The target is a bacterial CsbD family protein: MNWDQIEGRWKQMRGHVKREWGRLTDDDLDEIEGQQEKLVGLVQEAYGVKREEADRQVRNWFDRL

The starting antibody Fv, with heavy and light chains each numbered sequentially: VH: DVQLVESGGGLVQPGGSRKLSCAASGFTFSGSRMHWVRQAPEMGLEWVAYISSVNGFTYYGDTVKGRFTISRDNPKNTLFLQMTSLRSEDTAMYYCARESVDIGDPILFLGYWGQGTSVTVSS VL: NIMLTQSPSSLAVSAGERVTMSCKSTQSLVTYDEEENFLAWYQQKPGQSPKLLIYWASNRASGVPDRFTGSGSGTDFTLTINSVQPEDLAVYYCHQRKKRHTFGGGTKLEIK

Predicted structure:
Amino acid sequence: MNWDQIEGRWKQMRGHVKREWGRLTDDDLDEIEGQQEKLVGLVQEAYGVKREEADRQVRNWFDRL
Amino acid sequence: DVQLVESGGGLVQPGGSRKLSCAASGFTFSGSRMHWVRQAPEMGLEWVAYISSVNGFTYYGDTVKGRFTISRDNPKNTLFLQMTSLRSEDTAMYYCARESVDIGDPILFLGYWGQGTSVTVSS
Amino acid sequence: NIMLTQSPSSLAVSAGERVTMSCKSTQSLVTYDEEENFLAWYQQKPGQSPKLLIYWASNRASGVPDRFTGSGSGTDFTLTINSVQPEDLAVYYCHQRKKRHTFGGGTKLEIK
């Protein structure tokens, strides 16, 4: 699966994101529309991690799909 | 050492406009989600708006959506609230608040508050 | 929209007494990984800005005395003050952030 496919199926995928990062809210997820860079930024904001760590978490989650 | 100082309040006529400022210091402003919360005289707290730190998203309470605009100037460590089409029910103390319980820990609640700036909408 | 109802609206107690106050949500505030609740409590003393007391329903903010205890989950939350002190005279607000942000109407605590 690639990120274009996640964007196209965002309504189905956002449940998986919320279970992975429980601090994320529906408001947050409505704004990112399945875009990778916005999800990375959201994880960075909500968990107080550097961009590199947020990016790693998102990539690891993506690889497990 | 976290400080949030609001300014720009005062008396304004109905239908008028006002821009509030919040000067921030003692933390990495560009990395913090920031809020405006208001309190009408002798009333409870009402969330007004917030702005994200990385993605640039803005969120508004239903009572102000379409009339108020939250913005930030990260180089100047300043948060703004542009208010338009003001009504008598917008009369309140306006607080600037930061999402974080501790200086370096982004706990998603309002751990730091300014002293507020008063806005009175009256003819 | 998530509504928060606080009760009682006010109460007066003697110093040293135990106080409990309630915050009820119209929807569950549990996070989607079921580890936390999107609820906080704030104290506002007369003439002052609000101060965060409790976050994630039960964690005390830094500098908050251990007489303050937050508890509850889902839709029912409680703030308890085990031995009220004169400086606890304030209005107490709960706050949810699961969907937008909502404050409860407040509970005013007076000390006899």
């Amino acid at each position: 699966m690639n990120w274009d496919q996640i964007e196209g199926r965002w309504k189905q995928m956002r449940g998986h994101v919320k279970r992975e990062w429980g601090r994320l809210t529906d408001d947050d997820l409505d704004e990112i529309e399945g875009q990778q860079e916005k999800l990375v930024g959201l994880v960075q904001e909500a968990y107080g991690v550097k961009r590199e760590e947020a990016d790693r978490q998102v990539r690891n989650w993506f690889d497990r799909l | 050492d976290v400080q949030l100082v609001e300014s720009g309040g005062g008396l304004v006529q109905p239908g008028g406009s006002r821009k509030l400022s919040c000067a921030a210091s003692g933390f990495t402003f560009s990395g913090s989600r920031m809020h405006w919360v208001r309190q009408a005289p002798e009333m409870g707290l009402e969330w007004v708006a917030y702005i994200s730190s990385v993605n640039g998203f803005t969120y508004y309470g239903d009572t102000v959506k379409g009339r108020f605009t939250i913005s930030r100037d990260n180089p100047k460590n300043t948060l703004f609230l542009q208010m338009t089409s003001l009504r008598s029910e917008d009369t309140a103390m306006y607080y600037c608040a930061r999402e974080s319980v501790d200086i370096g820990d982004p706990i998603l609640f309002l751990g730091y508050w300014g002293q507020g700036t008063s806005v009175t909408v009256s003819s | 929209n998530i509504m928060l109802t606080q009760s009682p609206s006010s109460l007066a107690v003697s110093a040293g007494e135990r106080v409990t106050m309630s915050c009820k949500s119209t929807q569950s505030l549990v996070t989607y990984d079921e580890e936390e609740n999107f609820l906080a409590w704030y104290q506002q003393k007369p003439g002052q800005s609000p101060k965060l007391l409790i976050y994630w329903a039960s964690n005390r903010a830094s500098g908050v005395p251990d007489r303050f205890t937050g508890s509850g989950s889902g839709t029912d939350f409680t703030l308890t003050i085990n031995s009220v002190q004169p400086e606890d005279l304030a209005v107490y607000y709960c706050h949810q952030r699961k969907k937008r942000h909502t404050f409860g109407g407040g509970t005013k605590l007076e000390i006899k």

Every structure and binding effect described here is computed, not measured.

## Variant 1: heavy 106, light 33

True or false: changing heavy Pro106 to Glu and light Asp33 to Glu would cost the binder some binding.

Prediction: True, binding is lost. Heavy Pro106, in CDR-H3, rests against target Tyr47 and Gly48, and light Asp33, in CDR-L1, against target Gly22. Both glutamates give up those contacts and only graze the target.

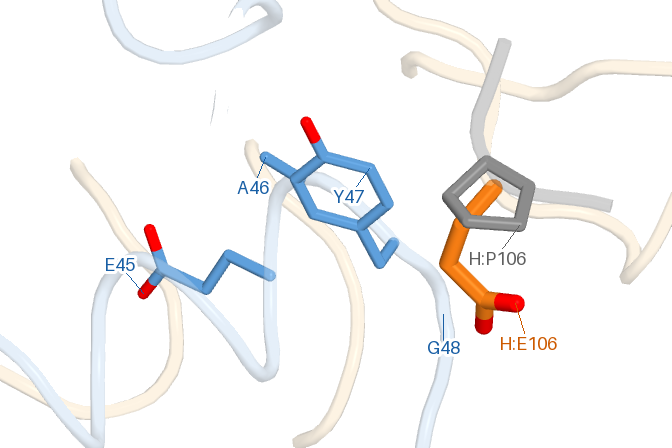
Heavy Pro106 to Glu near target Tyr47 and Gly48, with the old side chain gray, the new one orange and the target blue. Each close-up shows one of several predicted models, with close polar atoms joined by dashes; only those that persist from model to model count as bonds in the text.

## Variant 2: heavy 50

Gain, loss or no change from heavy Tyr50 to Gln?

Prediction: No real change. This CDR-H2 tyrosine hydrogen-bonds to target Asp28, while glutamine finds no lasting partner. The bond appears dispensable.

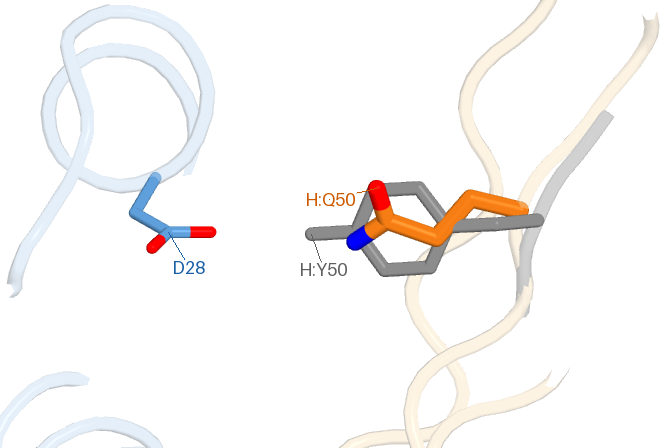
Heavy Tyr50 to Gln beside target Asp28.

## Variant 3: light 32

What's the binding verdict on light Tyr32 to Pro?

Prediction: Indifferent, with little difference. Proline drops the hydrogen bond to target Asp26, but still leans on target Lys18 and adds Gly22, which may compensate. The starting sequence remains the working design.

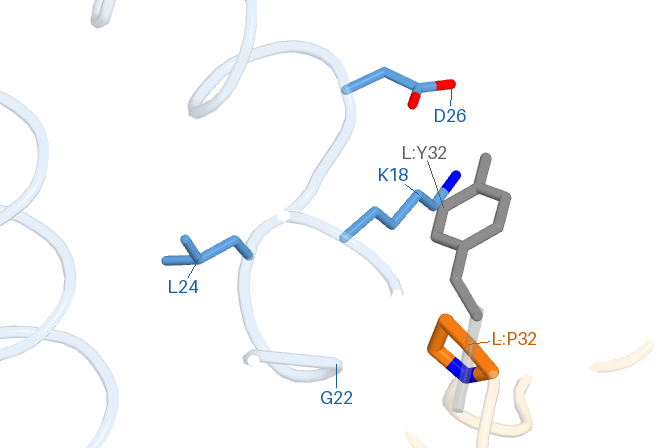
Light Tyr32 to Pro among target Lys18, Gly22 and Asp26.

## Variant 4: heavy 57, light 56, 97 and 100

Does changing heavy Phe57 to Trp, light Trp56 to Asn, light Arg97 to Gln and light Arg100 to His reduce binding?

Prediction: Yes, sharply. Heavy 57 keeps target Glu31 but loses Ile32 and Lys38. Light 56 leaves target Arg23, and light 100 trades its salt bridge to target Asp27 for a hydrogen bond. Any of these could contribute.

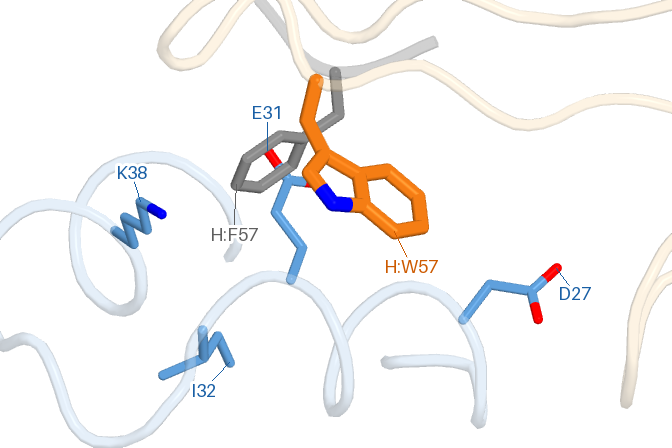
Heavy Phe57 to Trp near target Glu31, Ile32 and Lys38.

## Variant 5: light 97 and 100

True or false: changing light Arg97 to Glu and light Arg100 to Gly would weaken binding.

Prediction: True, it weakens. Glycine preserves the backbone hydrogen bond to target Asp27 but not the salt bridge, while light 97 still just brushes target Thr25. Making CDR-L3 less positive probably suits this acidic patch poorly.

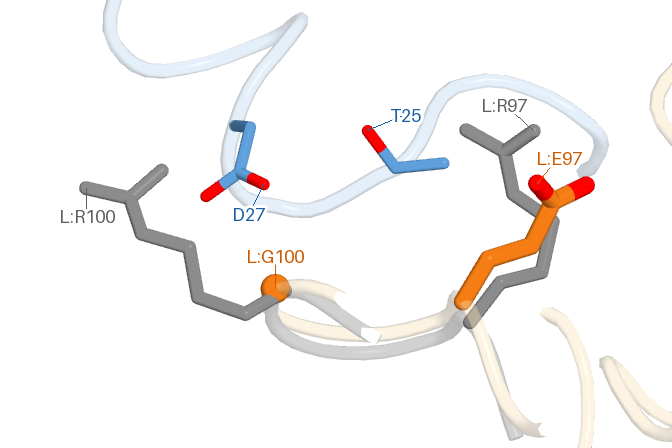
Light Arg100 to Gly and Arg97 to Glu near target Thr25 and Asp27.

## Variant 6: heavy 33, light 38

Gain, loss or no change from heavy Arg33 to His with light Phe38 to Val?

Prediction: A large loss. Heavy Arg33, in CDR-H1, forms salt bridges with target Asp28 and Glu45, and light Phe38 lies against target Arg23 and Thr25. Histidine is shorter and mostly neutral, and valine offers less surface. The variant cannot be placed reliably, so its contacts are unknown.

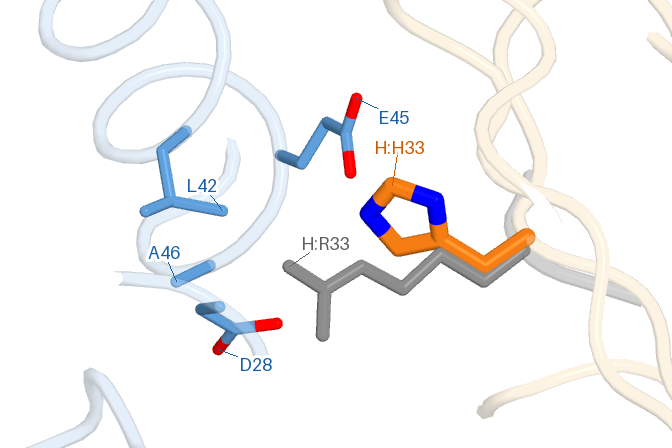
Heavy Arg33 to His near target Asp28 and Glu45, with the variant laid onto the earlier pose.

## Variant 7: heavy 50, 52, 53 and 106

What's the verdict on heavy Tyr50 to Leu, Ser52 to Asn, Ser53 to Lys and Pro106 to Tyr?

Prediction: Unfavorable, with much weaker binding. Heavy 50 lets go of target Asp28, but heavy 52 and 53 engage target Glu45 more closely, and heavy Tyr106 keeps target Tyr47 and Gly48. These contacts do not explain so large a drop.

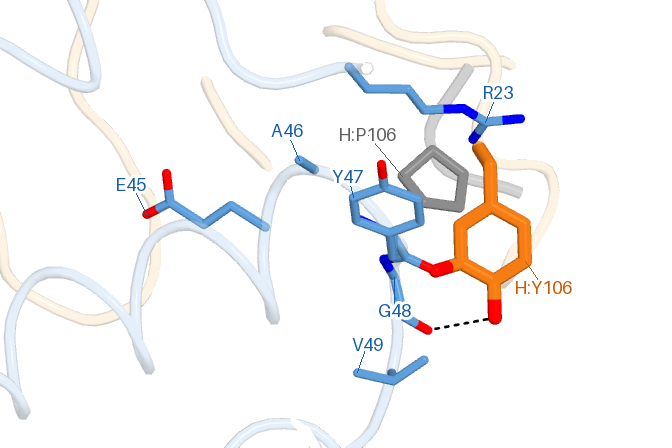
Heavy Pro106 to Tyr near target Arg23, Tyr47 and Gly48.

## Variant 8: heavy 33, 54 and 59, light 38

Does changing heavy Arg33 to Leu, heavy Val54 to Lys, heavy Tyr59 to Asn and light Phe38 to Tyr reduce binding?

Prediction: Yes, greatly. No trustworthy pose emerges. Leucine cannot form the salt bridges of heavy Arg33, a plausible cause, though the other replaced residues all touch the target too.

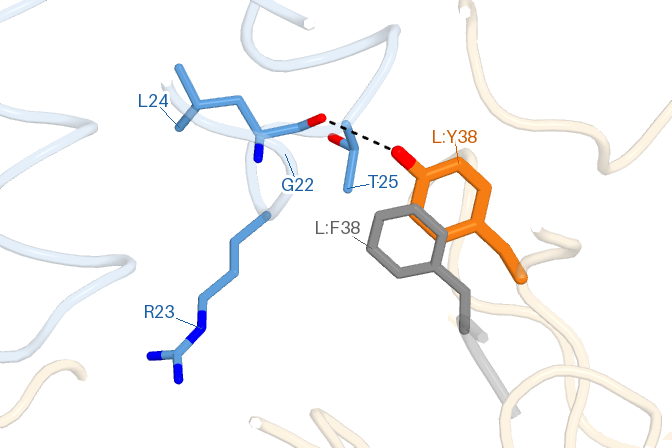
Light Phe38 to Tyr near target Arg23 and Thr25.

## Variant 9: heavy 55 and 108, light 38 and 100

True or false: heavy Asn55 to Phe, heavy Leu108 to Asp, light Phe38 to Leu and light Arg100 to Leu would cost binding.

Prediction: True, and heavily. The original residues hydrogen-bond to the backbone of target Lys38, flank target Arg23 and pair with target Asp27. With all replaced, the binding position is too uncertain to assign blame.

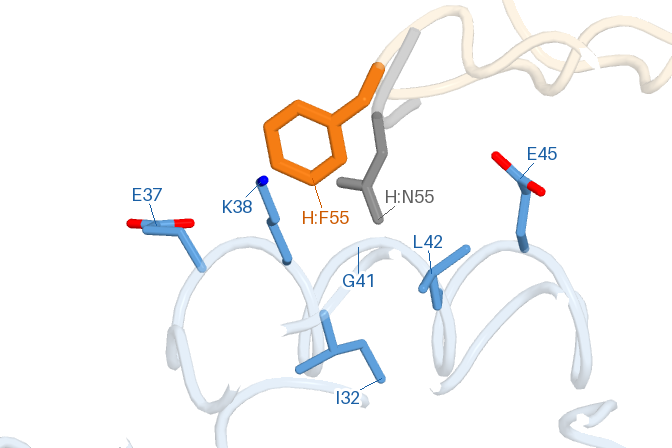
Heavy Asn55 to Phe near target Lys38, Gly41 and Glu45.

## Variant 10: heavy 106

Gain, loss or no change from heavy Pro106 to Leu?

Prediction: A large loss. Leucine keeps target Tyr47 and exchanges Gly48 for Arg23, a modest shift for such a cost. Proline's rigid ring may hold CDR-H3 in shape, which would also fit the results with Glu and Tyr here.

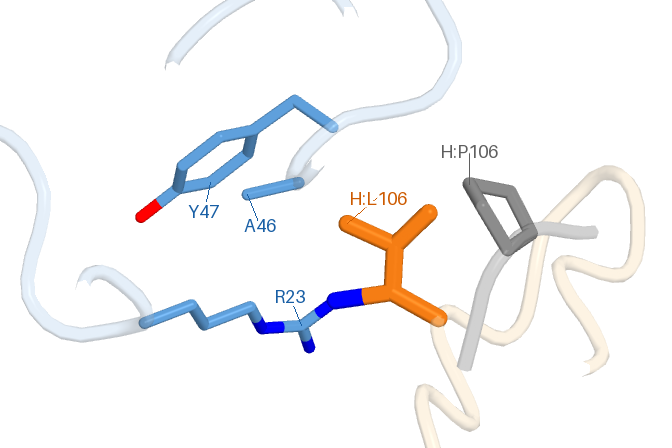
Heavy Pro106 to Leu near target Arg23, Ala46 and Tyr47, with the old binder laid onto the new pose.

## Variant 11: heavy 59, light 37

What's the verdict on heavy Tyr59 to Lys with light Asn37 to Gln?

Prediction: Favorable, with stronger binding. The tyrosine only rests on target Asp27 and Glu31, whereas lysine forms salt bridges with target Asp27 and Asp30. Heavy Arg33 also switches from target Glu45 to Glu31. Light 37 makes no stable contact either way, so charge pairing is the likelier cause, though it is not tested alone. Both changes enter the working design.

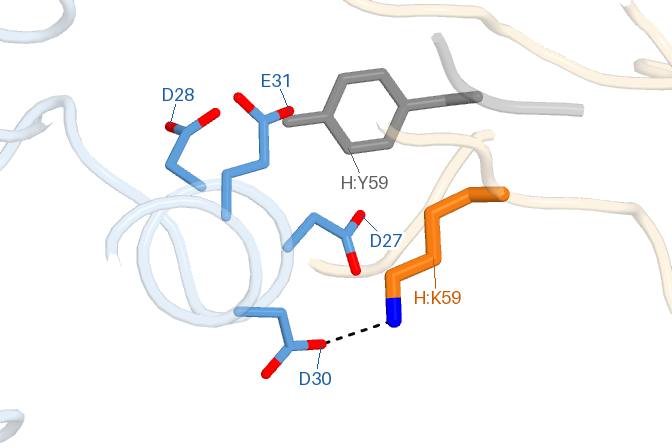
Heavy Tyr59 to Lys near target Asp27, Asp30 and Glu31.

## Variant 12: heavy 50, light 97

Does changing heavy Tyr50 to Met and light Arg97 to Asp reduce binding?

Prediction: Yes, by a lot. Both original residues now merely skim the target, and heavy Arg33 swings back from target Glu31 to Glu45. Reversing a charge near target Asp28 may cause repulsion, consistent with the earlier Glu at light 97.

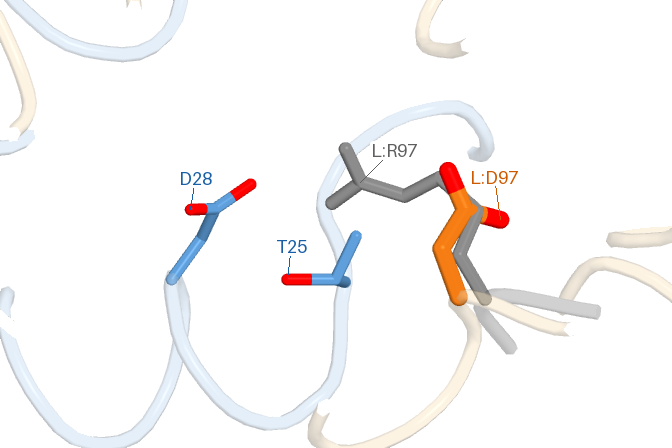
Light Arg97 to Asp near target Thr25 and Asp28.

## Variant 13: heavy 108, light 33

True or false: heavy Leu108 to Tyr with light Asp33 to Pro would weaken binding.

Prediction: True, severely. Tyrosine reaches target Asp28 with a hydrogen bond but abandons Arg23. Proline loses the aspartate's bond to the backbone of target Gly22. Light Glu34 picks that bond up, apparently without making good the loss.

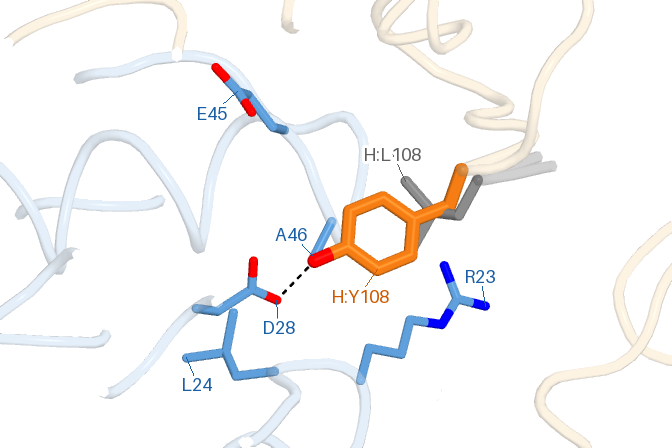
Heavy Leu108 to Tyr near target Arg23, Asp28 and Ala46.

## Variant 14: heavy 50, light 33, 38 and 56

Gain, loss or no change from heavy Tyr50 to Trp, light Asp33 to Gln, light Phe38 to Tyr and light Trp56 to Arg?

Prediction: Loss. Light 38 and 56 both lose contact with target Arg23, which may repel the new arginine. Despite fresh hydrogen bonds to the target backbone, the binder shifts and heavy Lys59 loses its salt bridge to target Asp27.

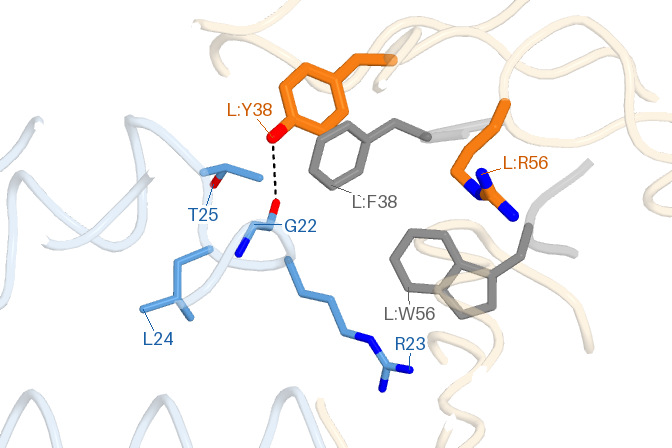
Light Phe38 to Tyr and Trp56 to Arg near target Gly22, Arg23 and Thr25.

## Variant 15: heavy 55

What's the verdict on heavy Asn55 to Asp?

Prediction: Favorable, as binding strengthens. Asparagine already sits against target Lys38, and the similarly shaped aspartate adds a salt bridge there. That seems to outweigh the like charge of nearby target Glu31. The change joins the working design.

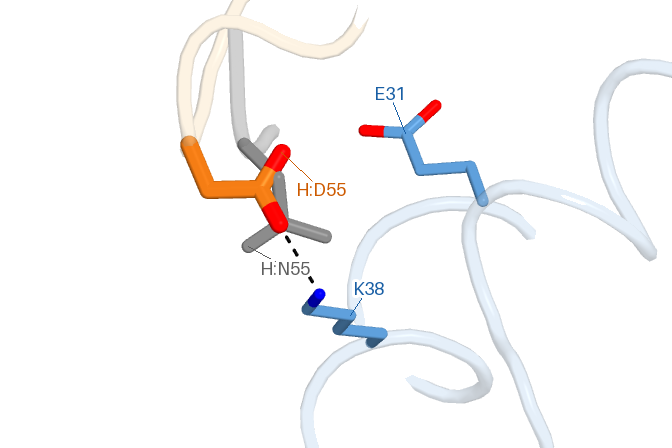
Heavy Asn55 to Asp near target Glu31 and Lys38.

## Variant 16: heavy 53 and 106, light 31 and 32

Does changing heavy Ser53 to Gly, heavy Pro106 to Thr, light Thr31 to Arg and light Tyr32 to Glu reduce binding?

Prediction: Yes, steeply. Threonine swaps proline's fit against target Ala46, Tyr47 and Gly48 for a hydrogen bond to Arg23. Light Arg31 brings positive charge beside that same arginine, light 32 slips off target Lys18, and the heavy Asp55 salt bridge disappears. The causes cannot be separated.

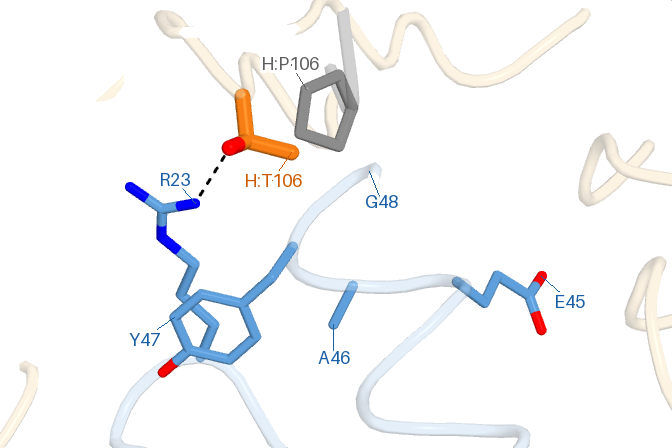
Heavy Pro106 to Thr near target Arg23, Tyr47 and Gly48.

## Variant 17: heavy 54, 101 and 103, light 32

True or false: heavy Val54 to Ile, heavy Val101 to Ser, heavy Ile103 to Leu and light Tyr32 to Arg would cost binding.

Prediction: False; it gains binding. Where valine hardly reached the target, heavy Ile54 nestles against target Lys38, Gly41 and Leu42. Heavy Ser101 hydrogen-bonds to the backbone of target Glu45, and heavy Leu103 moves from target Gly48 to Val49 and Lys50. Light Arg32 lies along target Lys18 and Arg19 despite their like charge. No change can be credited alone, and all are kept.

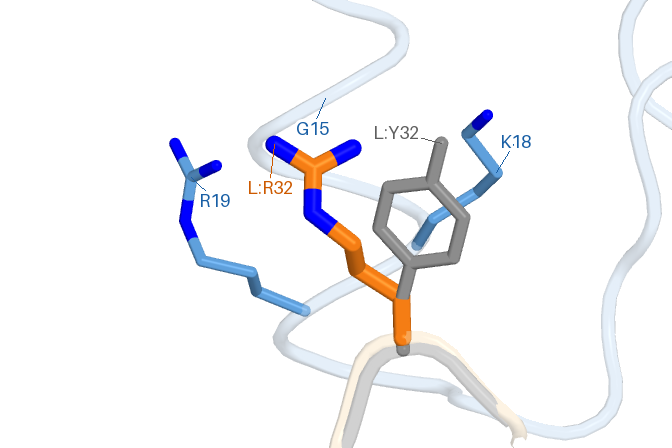
Light Tyr32 to Arg near target Gly15, Lys18 and Arg19.

## What the target wants

Variant 17 is the best design, predicted to bind far better than the start: VH: DVQLVESGGGLVQPGGSRKLSCAASGFTFSGSRMHWVRQAPEMGLEWVAYISSIDGFTKYGDTVKGRFTISRDNPKNTLFLQMTSLRSEDTAMYYCARESSDLGDPILFLGYWGQGTSVTVSS VL: NIMLTQSPSSLAVSAGERVTMSCKSTQSLVTRDEEEQFLAWYQQKPGQSPKLLIYWASNRASGVPDRFTGSGSGTDFTLTINSVQPEDLAVYYCHQRKKRHTFGGGTKLEIK

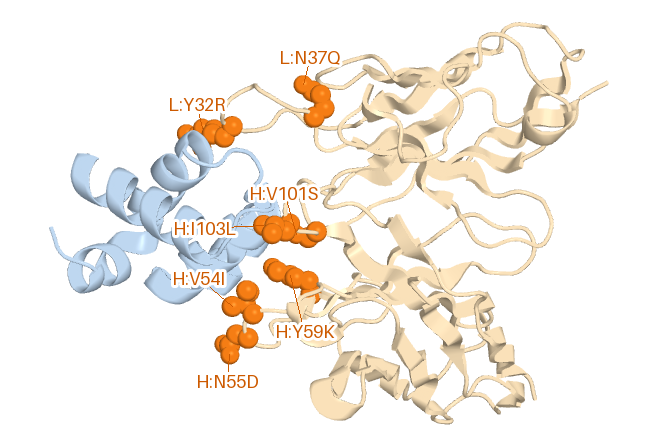
The final complex, with the target pale blue, the binder pale orange and side chains that differ from the start as orange spheres.

The predictions favor matched charges: heavy Arg33 and Lys59 facing target Asp27, Asp28 and Asp30, and heavy Asp55 facing target Lys38. Nearby, they favor nonpolar heavy Ile54 and Phe57 against the target's helices.

They also favor proline at heavy 106 against target Tyr47 and Gly48, supported by heavy Ser101 and Leu103. Target Arg23 seems best surrounded by the hydrophobic heavy Leu108, light Phe38 and light Trp56, with light Asp33 bonding to the backbone of target Gly22.

Heavy 50 tolerates Gln, and light 32 is fairly permissive. The predictions argue most directly against replacing heavy Pro106. From combined changes, they also discourage removing heavy Arg33 or light Arg100, placing an acid at light 97, or disturbing the residues around target Arg23.